Mutational analysis of a minibinder designed against MraZ

A site that mixes oily and charged groups poses a double problem: a binder must cover the nonpolar surface while leaving nearby charges with either water or a partner. The transcriptional regulator MraZ from a Planctomycetota bacterium presents such a site, rich in phenylalanine and arginine, to a helical minibinder of 92 residues. All structures and binding outcomes here are computed predictions, with no measurements behind them.

Target sequence: MVFTGESFHSLDTKHRVFVPKRFQNVLGSAADGPPKLVLTRGFENSLFLFSISGFSAVLRRLKTQPFGGPRMRNMQRRFFSNVHETQLDASGRVVLPEKLRRYAEIQKEVVMVGVADRAEIWDRARWERFDEEGADEYDELDVVLTGDAYVEEPQSDETSLT

Starting binder sequence: SEEENVEEAREIMEYLRSFIKTNDVDNADEILAEVRAYLQAADEVADELEDSEDEEVQELLDELVDLMEKAFMRSFIMAVRAEAREILEAAQ

Predicted starting complex, target first:
Amino acid sequence: MVFTGESFHSLDTKHRVFVPKRFQNVLGSAADGPPKLVLTRGFENSLFLFSISGFSAVLRRLKTQPFGGPRMRNMQRRFFSNVHETQLDASGRVVLPEKLRRYAEIQKEVVMVGVADRAEIWDRARWERFDEEGADEYDELDVVLTGDAYVEEPQSDETSLT
Amino acid sequence: SEEENVEEAREIMEYLRSFIKTNDVDNADEILAEVRAYLQAADEVADELEDSEDEEVQELLDELVDLMEKAFMRSFIMAVRAEAREILEAAQ
């Protein structure tokens, strides 16, 4: 199962946001307790939302070293201090920590976007500006989709530049 | 010597600058292993240079540390994209 689709939500007074049921299904069963997830900083002042297993797979690929000199350790501290393991509450909501809300410039309205291995959380106004600016890229992607099965296949074109 | 360490630092910085601009995920695991080696080399050369009284060396070290941080964040994103690609391919 993968994260897909786009949905719009509002923060409540406790800074919680509803996670769409389809995303909750990707996070996994609540048979052993509430679904757990990981929130991190993403690109372009967005947030990433991962399942525990999804984030673990990313970390295995990254193969971060446990120790190094002072500069490596400081870099790791800065990265992992912005990684928040948390869980849904009984109503299917998650608290967005203040540090992450500041980074993402989230006001009240958010957009959640599934991007296969993760979801992204954006301030709605910023997402609408991003989406408008990327309209031409979406049209090109749509042409690729009708020609090939995979969205990810065009990534090879991105690697040929420099 | 300090001059040799400065030259090595500049070579590492050139690699890191190029990596930060990379969007290639086809060889992500090999590239990530290479970046890890360069980050380790950067850490080691910075340690050799950290006590230099030369102001230009200290400015170089500041740039190196900045590039190390950016490259590490870029490594995370490369790992995210590579994992996404693998999941989508497995779904076929």

Each mutant is made from, and compared with, the working design, meaning the best binder so far. Mutations always refer to the binder, and target residues are identified as such.

(1) K21L+V25T+Q92W changes Lys21 in helix 1 and the loop residues Val25 and Gln92, none of which keeps contact with the target. The mutant ranks about the same as the starting design and is not kept. The new side chains also stay off the interface, which probably explains the indifference.

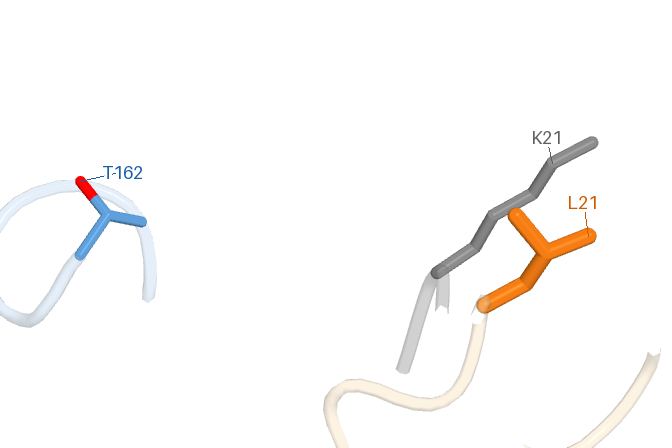
K21L with target Thr162; in the close-ups, the old side chain is gray, the new one orange and target residues blue. Throughout, dashed lines are the polar contacts of just the one model drawn; only those that persist from model to model count as bonds in the text.

(2) V65D replaces a helix 3 valine that rests against target Arg71. Predicted affinity increases, and this mutant becomes the working design. Asp65 keeps the packing and adds a salt bridge to that arginine, so charge pairing is the likely benefit. Binder Leu39, Met68 and Glu69 also gain packing against target Met75, Arg71 and Arg78, respectively.

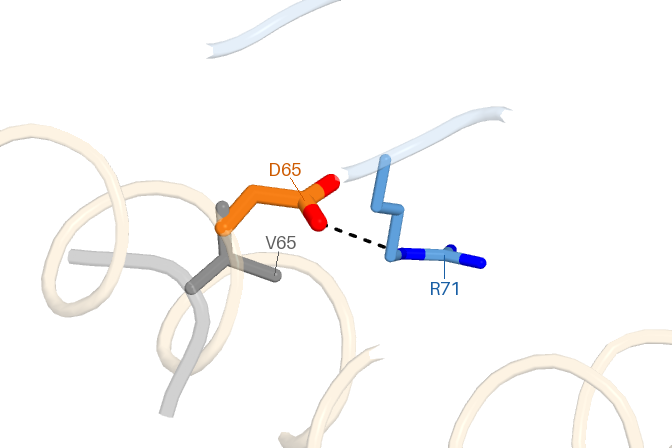
V65D with target Arg71.

(3) T22N+R74K+S75P alters Thr22 in a loop and Arg74 in helix 3, neither in steady contact, along with Ser75, which grazes target Leu62. The mutant ranks far worse and is discarded. Contacts at the mutated positions are unchanged, but binder Phe72 loses its packing on target Leu62. Proline lacks a backbone amide hydrogen and may distort helix 3, although its effect is not isolated.

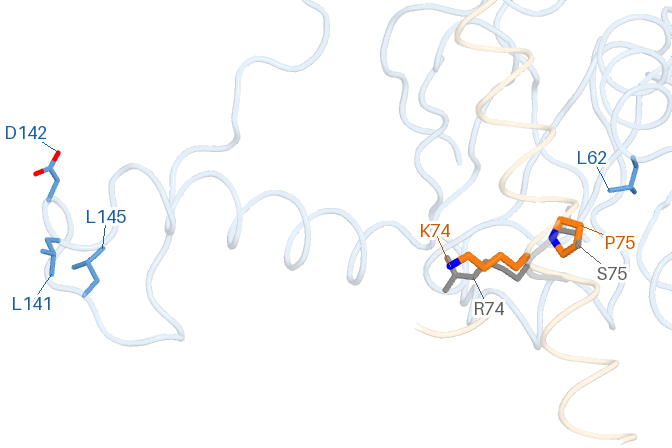
R74K+S75P with target Leu62, Leu141, Asp142 and Leu145.

(4) L32F enlarges a helix 2 leucine lying against target Arg61. Predicted affinity is lower, so Leu32 stays. Phe32 reaches both Arg61 and Leu62 of the target, while binder Glu50 loses its salt bridge to target Arg71. The ring may fit less comfortably despite its wider reach.

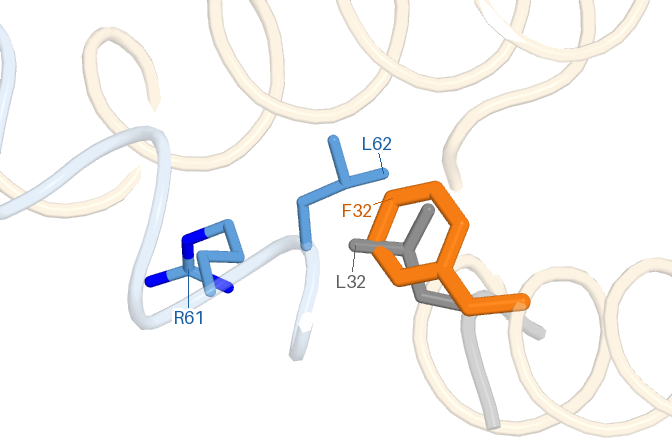
L32F with target Arg61 and Leu62.

(5) F76L removes a helix 3 aromatic ring nested among target Thr40, Phe48, Phe50, Phe55, Val58 and Phe79. Predicted affinity decreases sharply, and Phe76 is retained. Leu76 touches only target Phe79, and the binder shifts, giving up contacts with target Met72, Met75 and Arg78. Hydrophobicity alone seems insufficient in this pocket, which probably needs the size and flat face of a ring.

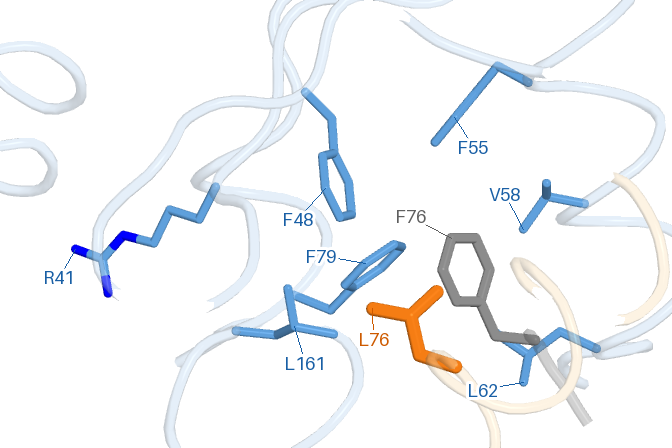
F76L with target residues including Phe48, Phe55, Val58 and Phe79.

(6) E50D+R81M+A84K changes Glu50 in helix 2, which forms a salt bridge with target Arg71, and Arg81 and Ala84 in helix 3, which lie against target Phe43 and Asp117, respectively. The combination ranks better and becomes the working design. All three positions keep their partners, and Lys84 also approaches the like charge of target Arg118. Methionine may suit an aromatic neighbor, but the contacts offer no clear explanation and no single mutation can be credited.

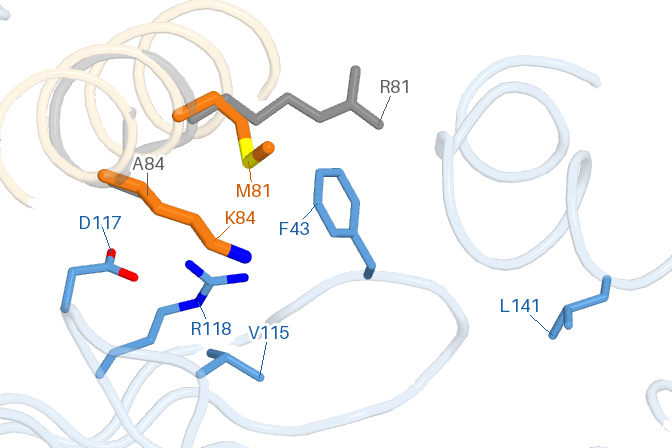
R81M+A84K with target residues including Phe43, Asp117 and Arg118.

(7) L32F+R36G+M78L alters Leu32, beside target Arg61, together with Arg36 and the noncontacting Met78. Arg36, in helix 2, hydrogen bonds to the backbone of target Leu62 and lies along target Lys63. Predicted affinity is far lower, and the mutant is dropped. Gly36 makes no lasting contact, the binder moves, and its Ile87 leaves target Asp117. Losing the arginine plausibly compounds the cost already seen for L32F.

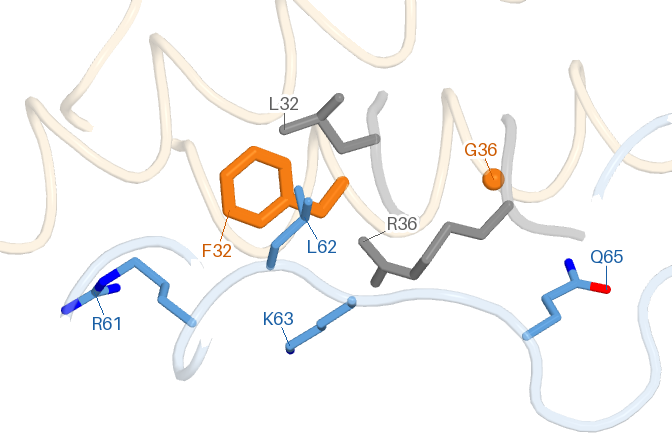
L32F+R36G with target Arg61, Leu62, Lys63 and Gln65.

(8) M73H+K84E+I87L acts on helix 3, where Met73 touches target Arg41, Phe79 and Tyr150, and both Lys84 and Ile87 touch target Asp117. Predicted affinity is essentially unchanged, so the working design stands. His73 trades the aromatic contacts for a hydrogen bond to the backbone of target Gly42. Glu84 pairs with target Arg118 but sits near the negative target Asp117, while Leu87 adds contact with target Ala116. Gains and losses may cancel, or these positions may simply be tolerant.

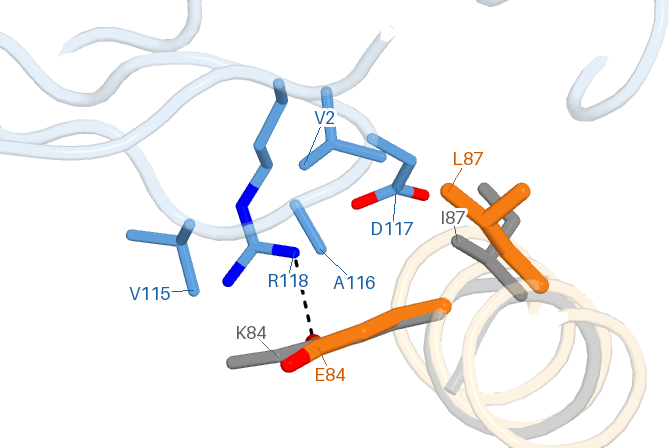
K84E+I87L with target residues including Ala116, Asp117 and Arg118.

(9) L61F+F72M+L88Q also falls in helix 3. Leu61 meets target Arg71, Phe72 sits among target Leu62, Thr64, Met75 and Phe79, and Leu88 brushes target Ala116. This mutant ranks far worse and is set aside. Met72 of the binder reaches only target Gln76 and Phe79, the binding geometry shifts, and binder Arg36 loses its hydrogen bond to the target backbone. Removal of the ring is a likely cause, though the other mutations may contribute.

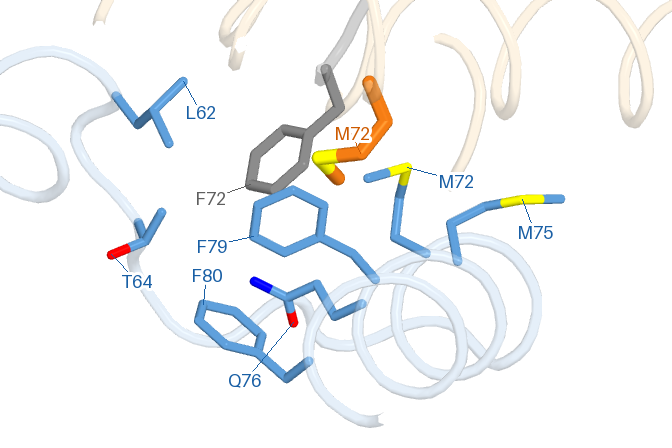
F72M with target residues including Leu62, Thr64, Met75, Gln76 and Phe79.

(10) K21V puts a branched nonpolar residue in place of a helix 1 lysine with no stable target partner. The ranking hardly moves, and the mutation is not carried forward. Val21 finds no partner either, consistent with a position that matters little to the interface.

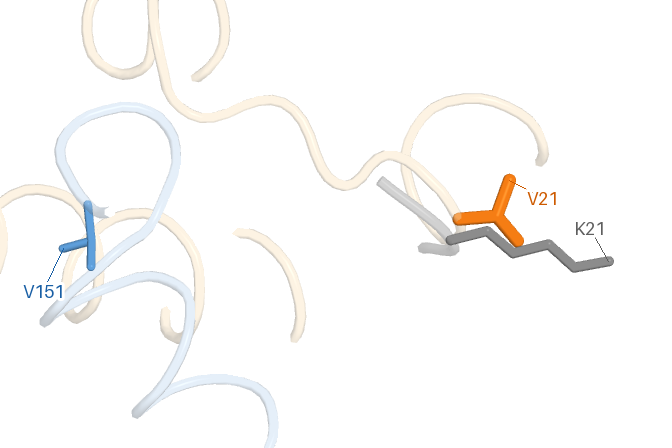
K21V with target Val151.

(11) D29N+L61F+I77V changes Asp29 in helix 2, salt-bridged to target Arg61, as well as Leu61, against target Arg71, and Ile77, against target Phe43 and Phe48. Predicted affinity decreases, and none of the three is adopted. In a shifted complex, Asn29 offers target Arg61 only a hydrogen bond, Phe61 keeps its partner, and Val77 no longer reaches target Phe48. Weaker charge pairing and reduced nonpolar contact could each be responsible.

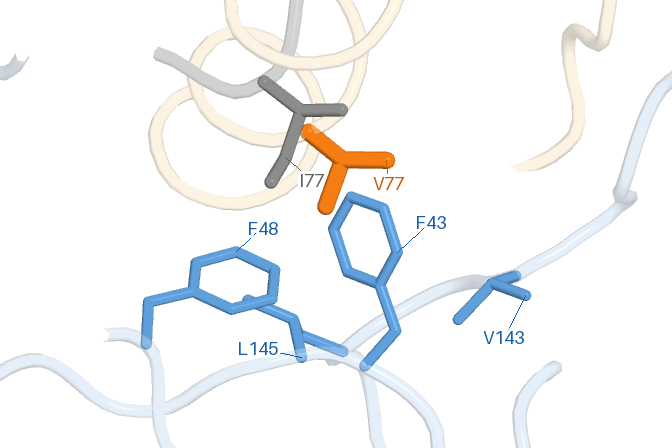
I77V with target Phe43, Phe48, Val143 and Leu145.

(12) R36G, now alone, deletes the side chain that bonds to the backbone of target Leu62 and rests on target Lys63. The mutant ranks worse, so Arg36 remains. Glycine replaces neither contact, suggesting that they outweigh any repulsion from the lysine, although glycine may also destabilize helix 2. The loss is smaller than in mutant 7, implying that the accompanying mutations add to the cost there.

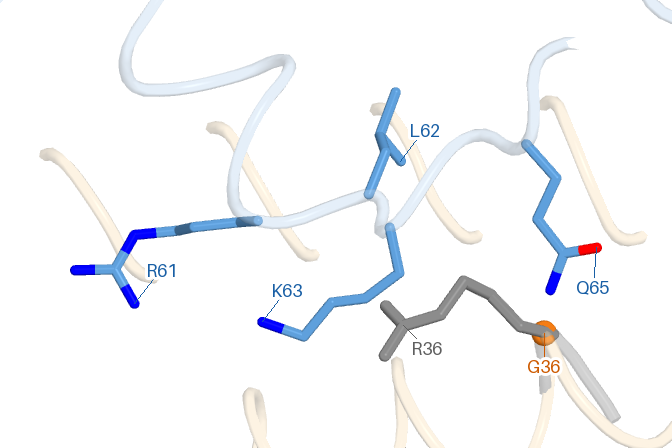
R36G with target Arg61, Leu62, Lys63 and Gln65.

(13) I87L moves the branch point of a side chain that touches target Asp117 near the end of helix 3. Predicted affinity stays about level, and Ile87 is kept. Leu87 contacts both Ala116 and Asp117 of the target, as in mutant 8, so this loop apparently accepts either shape.

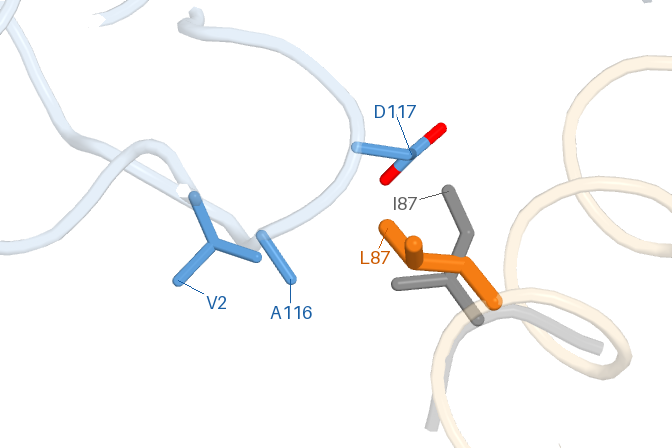
I87L with target Val2, Ala116 and Asp117.

(14) D43E+D65L+S75Q alters Asp43 in helix 2, which hydrogen bonds to the backbone of target Gly69, Arg71 and Met72. It also replaces Asp65, paired with target Arg71, and Ser75, at the edge of target Leu62. The mutant ranks about equally and is not adopted. The binder shifts and Leu65 loses the salt bridge, but Glu43 forms its own with target Arg71 while keeping much of the backbone bonding. Gln75 remains marginal. One acid may be compensating for the loss of another.

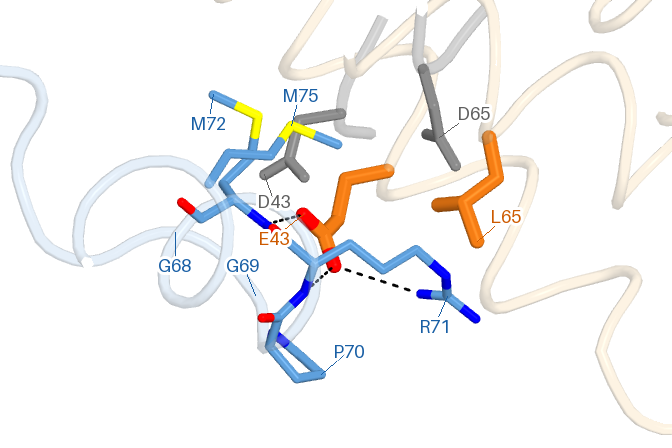
D43E+D65L with target residues including Gly69, Arg71, Met72 and Met75.

(15) R74Q neutralizes a helix 3 arginine that only skims target Phe43 and Val151. Predicted affinity is lower, and Arg74 stays. Gln74 has no persistent target contact, but so small a change does not readily explain the result.

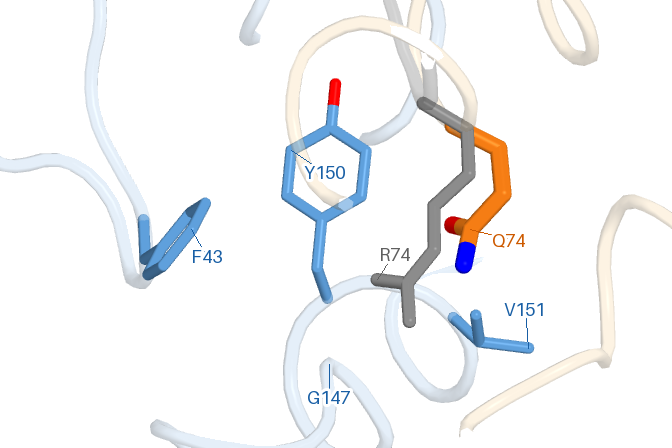
R74Q with target Phe43, Gly147, Tyr150 and Val151.

(16) S75W substitutes tryptophan for the small helix 3 serine in glancing contact with target Leu62. The mutant ranks worse and is not retained. Trp75 lies against target Val58, Leu62 and Phe67, but the binder is displaced: its Asp29 and Leu32 lose interactions with target Arg61, and its Arg36 loses the bond to target Leu62. The bulky ring seems to gain new contacts at the expense of more useful ones.

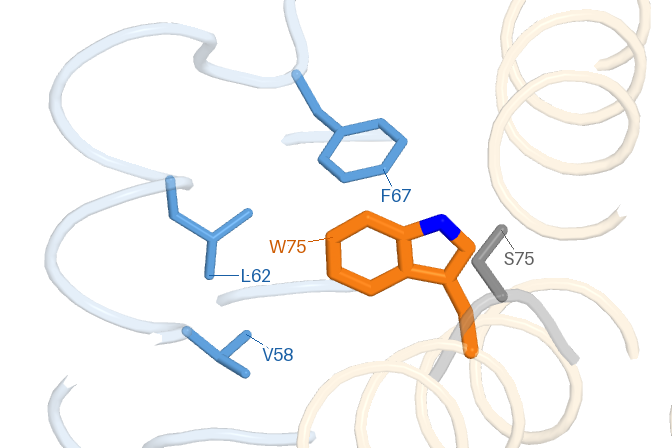
S75W with target Val58, Leu62 and Phe67.

(17) D29F+R36L+F72L replaces the acid paired with target Arg61, the arginine bonded to the backbone of target Leu62, and the ring lying on target Leu62, Thr64, Met75 and Phe79. Predicted affinity decreases greatly, and the working design is unchanged. The mutant cannot be placed reliably on the target, so its contacts are unknown. Disturbing polar and aromatic interactions together is a plausible cause, but their shares cannot be separated.

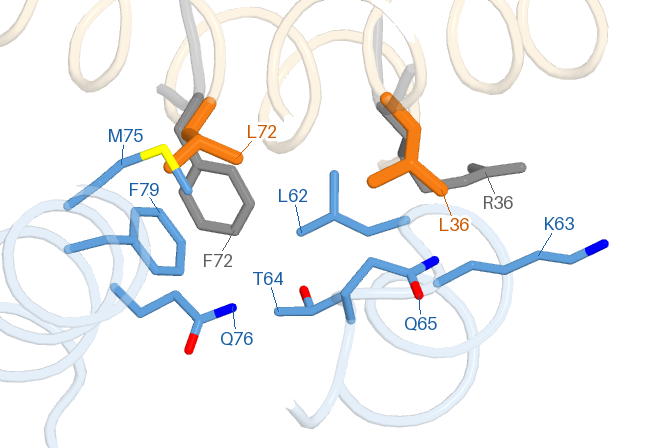
R36L+F72L laid onto the working design's pose, with target residues including Leu62, Lys63, Met75 and Phe79.

(18) D50Y exchanges a helix 2 aspartate, salt-bridged to target Arg71, for tyrosine. Predicted affinity is about the same, and Asp50 is kept. Tyr50 makes only faint contact with the arginine. This bridge appears dispensable, perhaps because binder Asp65 already pairs with the same charge.

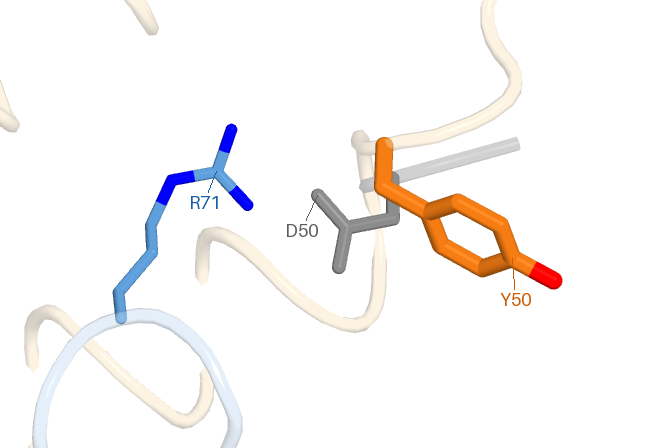
D50Y with target Arg71.

The best design overall is mutant 6, which carries E50D+V65D+R81M+A84K. It ranks far better than the starting design, and its interface is predicted with confidence.

Final binder sequence: SEEENVEEAREIMEYLRSFIKTNDVDNADEILAEVRAYLQAADEVADELDDSEDEEVQELLDELDDLMEKAFMRSFIMAVMAEKREILEAAQ

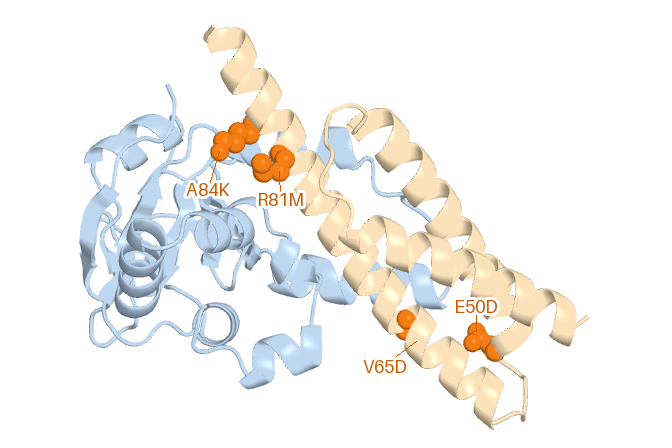
The final complex, with the target in pale blue, the binder in pale orange and side chains that differ from the start as orange spheres.

For this target, the predictions favor an aromatic core on binder helix 3. Phe76 fills the phenylalanine-rich pocket, where leucine is a poor substitute. Phe72 and Ile77 extend the nonpolar surface, although the evidence for them comes only from combined mutations.

Around that core, the predictions favor acids facing the target's arginines. The clearest case is Asp65 opposite target Arg71, a role that Glu43 may also be able to fill. Binder Asp29, Glu83 and Glu86 pair with target Arg61, and binder Glu69 with target Arg78, though none is tested alone. On helix 2, Arg36 and an acid at position 43 supply hydrogen bonds to the target backbone. Arginine is also preferred to glutamine at binder position 74, for unclear reasons, whereas positions 21, 50 and 87 tolerate the substitutions tried.

The predictions argue against shrinking the core rings, removing the Arg36 side chain, placing bulky aromatics at binder positions 32 or 75 and, probably, putting proline in helix 3. Added contact is not enough to raise predicted affinity, particularly when it dislodges existing polar interactions.